# Designing a minibinder against a DUF1643 protein

The target is a DUF1643 domain-containing protein from the Burkholderia cepacia complex.

Target sequence: MVTESSSLFDALSGAELSEDDIYRWTLWRRWDLSKPDGILIGVNPSTADQIVPDPTVTRTCVRFQRLGLGGLIVLNLFAIRSPDRTIIYRHPDPVGSENDRKICDTLGAAMAKCAPGTKPFVLCGWGVEGRHRGRDEVVLGVLRSRGIVPHCLGLNKDGTPTHPLYKGYGVSPIQF

Starting binder, 75 residues: QKYSSKNYLSDEEARQALKRFVENIKEFVRENKDKVDEEDLQRAIAFFFQMLDIDESKFSDLIKELFEELLEELQ

Here is the predicted structure of the unmutated complex.
Amino acid sequence: MVTESSSLFDALSGAELSEDDIYRWTLWRRWDLSKPDGILIGVNPSTADQIVPDPTVTRTCVRFQRLGLGGLIVLNLFAIRSPDRTIIYRHPDPVGSENDRKICDTLGAAMAKCAPGTKPFVLCGWGVEGRHRGRDEVVLGVLRSRGIVPHCLGLNKDGTPTHPLYKGYGVSPIQF
Amino acid sequence: QKYSSKNYLSDEEARQALKRFVENIKEFVRENKDKVDEEDLQRAIAFFFQMLDIDESKFSDLIKELFEELLEELQ
Repeated sequence: MVTESSSLFDALSGAELSEDDIYRWTLWRRWDLSKPDGILIGVNPSTADQIVPDPTVTRTCVRFQRLGLGGLIVLNLFAIRSPDRTIIYRHPDPVGSENDRKICDTLGAAMAKCAPGTKPFVLCGWGVEGRHRGRDEVVLGVLRSRGIVPHCLGLNKDGTPTHPLYKGYGVSPIQF
Repeated sequence: QKYSSKNYLSDEEARQALKRFVENIKEFVRENKDKVDEEDLQRAIAFFFQMLDIDESKFSDLIKELFEELLEELQ
């Protein structure tokens, strides 16, 4: 059997985009390949990260390292790439046709890497925007049907999980 | 947008995390020698510090030592 390998950098850092680059299905960052990944579910990916480090991703890597995780996988309720998250209200297909399949595949792979009887750690931070098109309920349903208890760093008044960017590192995740 | 540059990992925690990261990279190199070059190894180490928001300048001697170990693994 011929061994196929990606570059070292693909194992540590990468992203999966649609062929037309309009959507980003997943992004990953890993610092300890011997430990499981945690998952962050946001509202939508930004394109500004190509030039400037993404502070939300960086801060989440640090947070997950302190939780004993070895990597981060980022998923989004809406896969459309934009620095302006209000695009989810304007674009005719902000979710992307493959997004739900990619979410399910990622969760399945993460579950397969977990010790028996455990589930992946999932942090949600999509804010009030996540209610659009009922996306939060769809994805929460996917998580809960797999026995995965979602976490967040706080709740907005309407019960949606807060965006994580400005939460201090001392804030512990809570179940919701 | 600004965020704190303070490192949540202590210097000792960062040293141990870097050592574990390098051991992971050595294993990858052993399995994929023909798909990894010196530039890849340099980028991986730099990426570790960026990914975890650690001040690389505090670890220059350790980085040199660990990078030499990675280069030996390529041979």

All structures and outcomes here come from computer predictions, and none has been measured.

## The first helix and its neighbors

The first variant combines R20Y, F28M and L41M, and ranks far worse than the starting design. In the starting binder, R20 forms a salt bridge with target D32, F28 rests against target S7 and L8, and L41 only grazes L8. The variant cannot be placed confidently on the target. Losing a charge pair or a flat aromatic surface could matter, but the three effects cannot be separated.

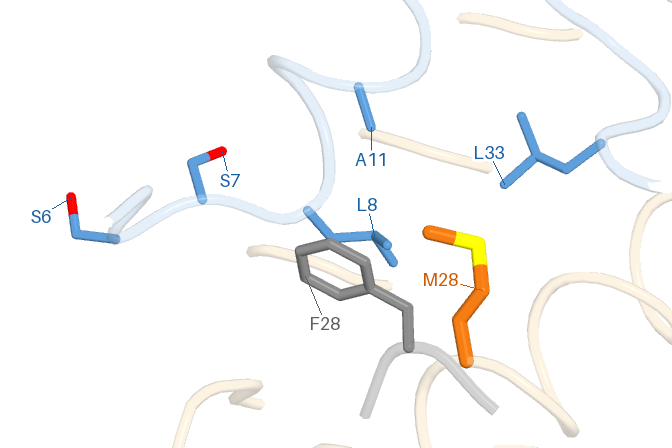
F28M near target S7, L8, A11 and L33, with the old side chain in gray, the new one in orange and target residues in blue. Each close-up shows one of several predicted models, with close polar atoms joined by dashes; only those that persist from model to model count as bonds in the text.

With R20T, N24I and V36D, predicted binding is much weaker. Binder N24 hydrogen-bonds to the backbone of target L33 and S34, which an isoleucine side chain cannot do. V36D puts a charge where valine lay against the hydrophobic target L8, and R20T gives up the salt bridge. Any of these might explain why no reliable binding mode emerges.

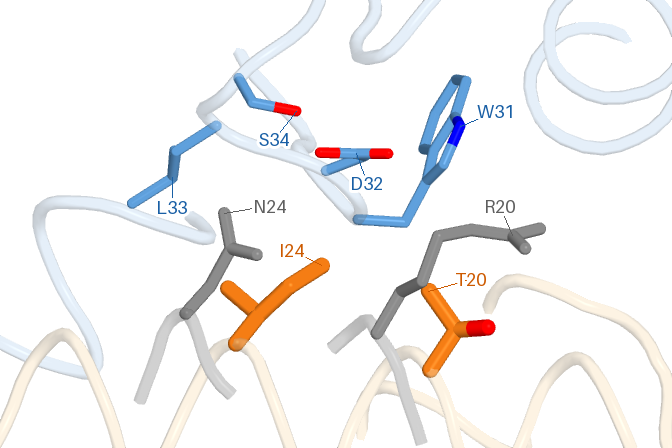
N24I and R20T beside target W31, D32, L33 and S34.

## The surface around target L12 and W31

Next come Q1L and M51Y, a pair disfavored by the calculation. Binder M51 fits against target R29, R30, W31 and C61. Tyrosine keeps R29 and reaches target S13 with a hydrogen bond, but leaves the others. Position 1 loses its faint touch on target Y166, and other contacts slip, including binder F47 with target R29. A flexible methionine may follow this surface better than a rigid ring.

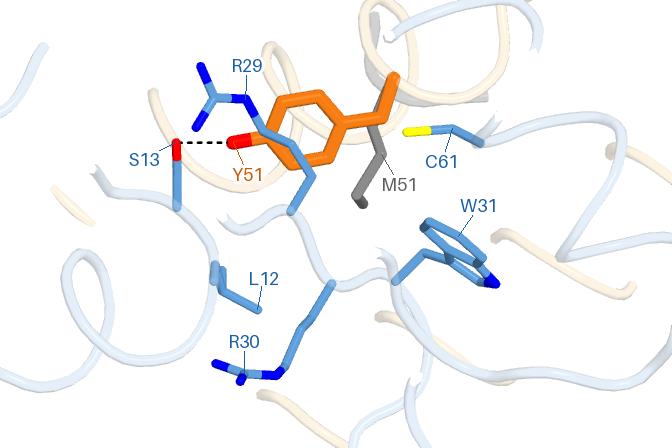
M51Y among target L12, S13, R29, R30, W31 and C61.

The variant carrying F21Y and V36S also underperforms the starting design in silico. Binder Y21 meets target L12 and W31 just as phenylalanine did, with no new hydrogen bond for its hydroxyl. Serine at 36 scarcely reaches target L8, and binder I25 loses target L12. A thinner hydrophobic contact is a plausible cause.

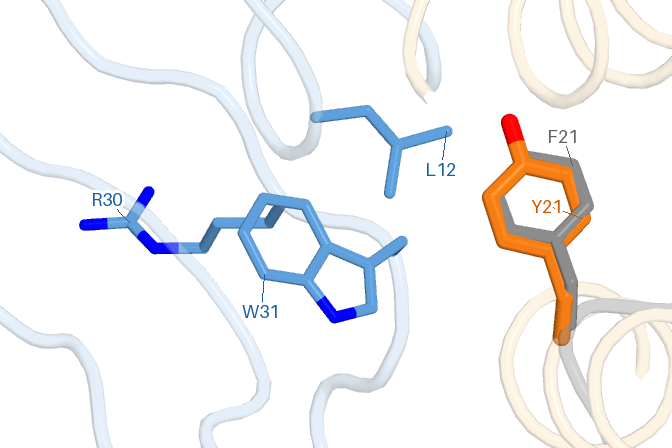
F21Y next to target L12, R30 and W31.

F21A, N24Q and K35A together rank far worse. Alanine removes the binder ring that covered target L12 and W31, while glutamine lengthens a side chain that already reached the target backbone. Binder K35 had only brushed target S5. No dependable complex is predicted, and the lost ring is a likely, though unproven, contributor.

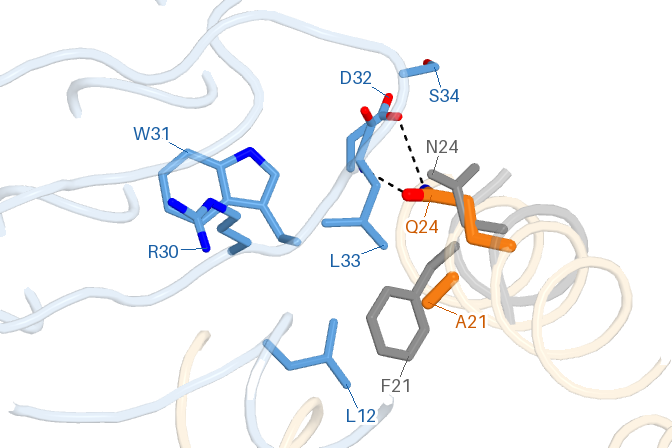
N24Q and F21A with target L12, W31, D32, L33 and S34.

## The second helix against target L8 and F9

Combining R43V, A44F and Q50V is predicted to be very damaging. Binder R43 lies against target F9, a contact the shorter valine may not reach. Binder A44 sits just within reach of target L8, F9 and L12, and Q50 skims target P53 and T58. The variant's placement is too uncertain to show new contacts.

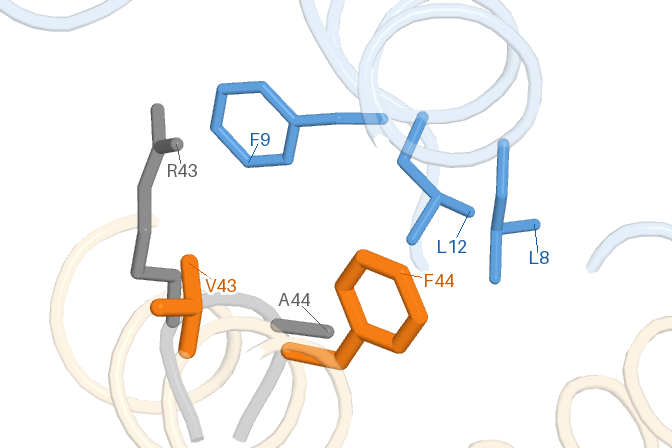
A44F and R43V facing target L8, F9 and L12.

A variant with K35F and A44L likewise ranks far below the starting design. Both substitutions put large hydrophobic groups where the binder made only light contact, and the model finds no convincing fit. Light contact need not mean spare room: alanine at 44 may be what lets the helix approach closely.

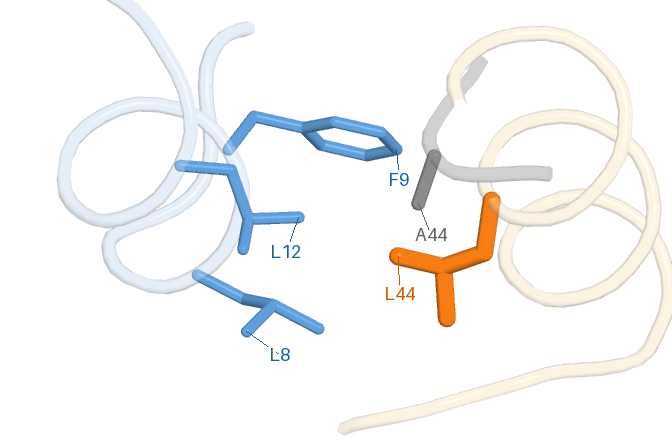
A44L opposite target L8, F9 and L12.

A44H, F47S and Q50W give much weaker predicted binding, again without a trustworthy complex. Serine removes the binder ring that spanned target F9, L12, S13 and R29. Phenylalanine, leucine and histidine at 44 have now all accompanied this outcome, which suggests crowding, although none was tried alone.

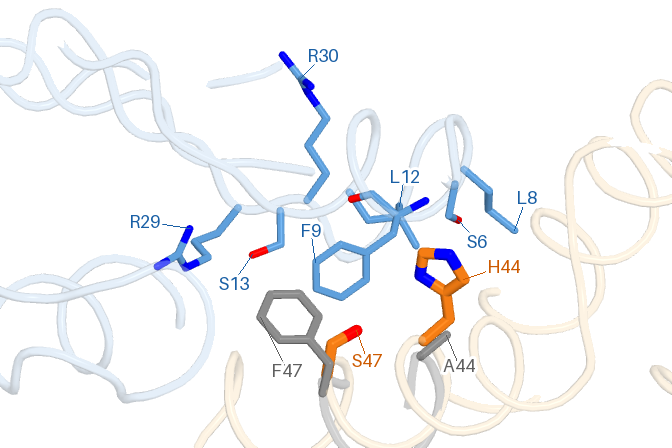
F47S and A44H near target L8, F9, L12, S13 and R29.

## The binder's loops and the target's 31–35 segment

The variant with K35T and L52F outperforms the starting design in silico. Binder F52 keeps leucine's contacts with target W31, C61 and Q65 and adds V62, while neighboring D53 loses target T58. Binder T35 lightly touches target S6 and S7, where lysine brushed S5. Either broader hydrophobic coverage or the short polar threonine could be helping. Both substitutions carry forward into the best design so far.

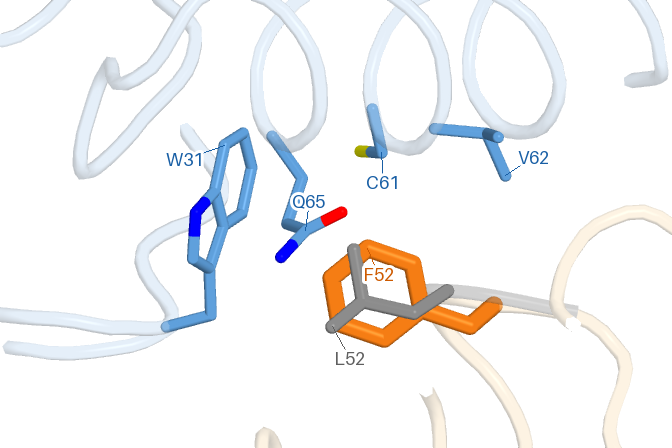
L52F against target W31, C61, V62 and Q65.

Adding K2R, N24S and N32H is predicted to be advantageous. Binder R2 rests on target Y166, where lysine had no stable contact. Serine at 24 gives up asparagine's hydrogen bonds to target D32 and the S34 backbone, but keeps the one to the L33 backbone and still nestles against D32 and L33. Binder F28 now reaches L33 too, perhaps because serine leaves more room. Position 32 has no lasting contact before or after. All three substitutions join the best design so far.

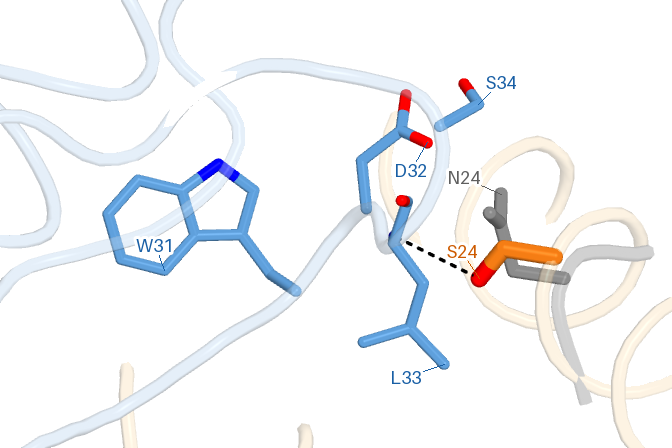
N24S beside target W31, D32, L33 and S34.

On this background, E13S, R20W and S24A are strongly disfavored. Binder E13 had a salt bridge with target R66, and S24 a hydrogen bond to the target L33 backbone, and the new side chains can supply neither. Tryptophan relieves the like-charge pairing of binder R20 with target K35, but adds considerable bulk. The model cannot settle on a binding mode.

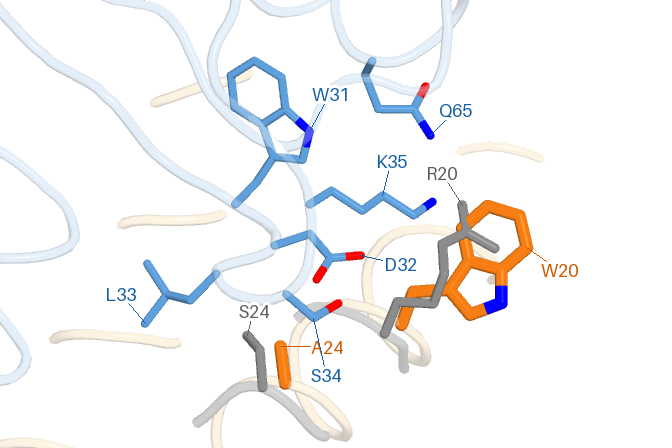
S24A and R20W near target W31, D32, L33, S34 and K35.

R2Q, Y8F and S24A rank far worse than the best design so far. Binder Q2 hardly meets target Y166, and A24 loses the hydrogen bond and most of its contact with target D32 and L33. Binder F8 keeps its main-chain hydrogen bond to target R66 and trades T58 for R59, V62 and Y169. Both variants containing S24A fare badly, consistent with a role for the serine hydroxyl.

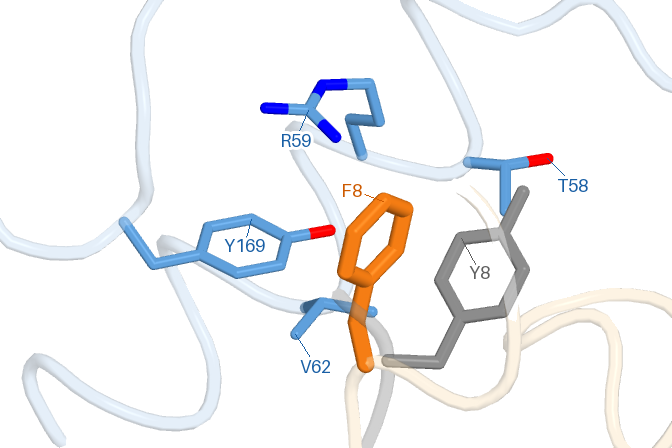
Y8F among target T58, R59, V62 and Y169.

## Where the two helices meet the target

Predicted binding falls sharply with S24I and M51P, and no credible complex remains. Isoleucine again removes the hydrogen-bonding side chain at binder position 24. Proline cannot reproduce methionine's reach across target R29, R30, W31 and C61, and lacking a backbone NH, it may also distort the second helix.

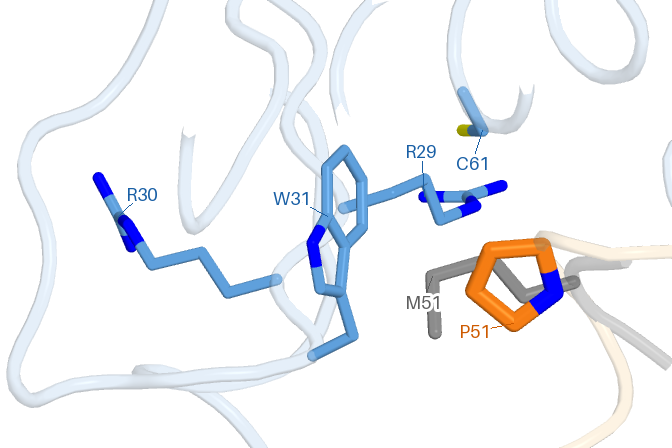
M51P next to target R29, R30, W31 and C61.

R20N, F52L and D61G together rank better. Binder R20, no longer paired with target D32 in the best design so far, sits near the positive target K35, and neutral asparagine presumably eases that repulsion. Restoring L52 gives up target V62 but keeps W31, C61 and Q65, so the earlier phenylalanine is dispensable here. Binder position 61 makes no steady contact either way.

Elsewhere, binder L9, I25 and F48 gain target R66, L33 and W31 respectively, while F47 loses L12 and M51 loses C61. No single substitution can take the credit, and all three pass into the best design so far.

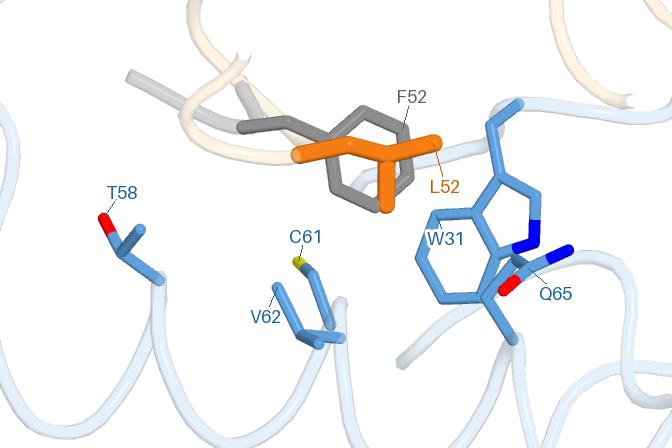
F52L with target W31, T58, C61, V62 and Q65.

The variant with N7D, S24H and F47Y underperforms by a wide margin in silico. Binder D7 gains hydrogen bonds to target R59 and Y169, and Y47 gains them to the backbone of target L12 and R30. However, H24 keeps only target D32, losing L33 and its hydrogen bond, while binder I25, L9 and F28 lose target L33, R66 and S7 respectively. The new bonds may not repay a poorer overall fit.

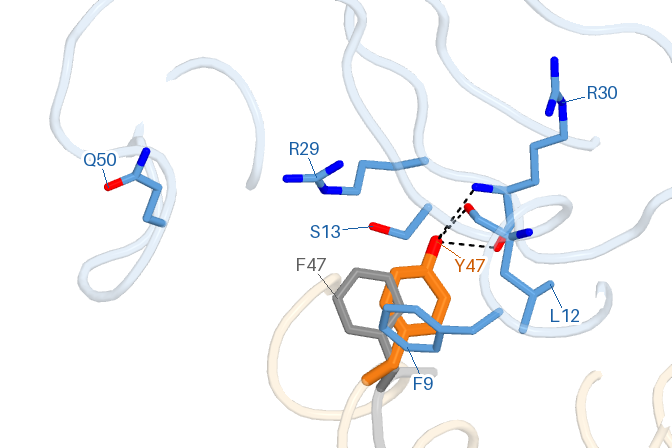
F47Y among target F9, L12, S13, R29 and R30.

## The resulting design

The best design overall carries K2R, R20N, N24S, N32H, K35T and D61G, with position 52 back at leucine. It ranks far better than the starting design, and its interface is predicted with confidence.

Final sequence: QRYSSKNYLSDEEARQALKNFVESIKEFVREHKDTVDEEDLQRAIAFFFQMLDIDESKFSGLIKELFEELLEELQ

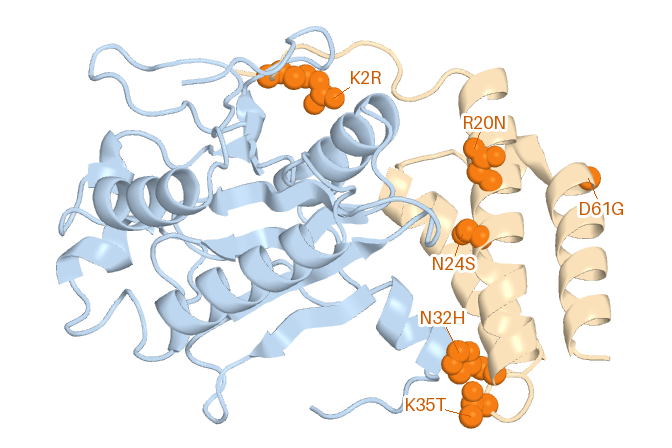
The whole final complex, with the target in pale blue, the binder in pale orange and side chains that differ from the start as orange spheres.

## What this target wants from a binder

The predictions favor a largely hydrophobic interface, although every variant changed several positions, so individual preferences are inferences. On the binder's first helix and the following loop, aromatic F21 and F28 and aliphatic I25 and V36 cover target L8, L12, W31 and L33. On the second, R43 and F47 lie against target F9, while F48, flexible M51 and L52 gather around target W31. Position 52 accepts leucine or phenylalanine.

Around this core, the calculations favor a small hydrogen-bonding side chain at binder position 24, best seen with serine reaching the target L33 backbone. They also favor asparagine at 20 near target K35, and threonine at 35, which ends up hydrogen-bonded to target S7. Binder Y8, L9 and acidic E13 engage target R66 through the main chain, packing and a salt bridge respectively.

The predictions argue against enlarging binder A44, stripping the rings from 21, 28 or 47, making 36 polar, placing tyrosine or proline at 51, or putting nonpolar or bulkier residues at 24. Extra hydrogen bonds appear to be worth little when the surrounding packing is lost.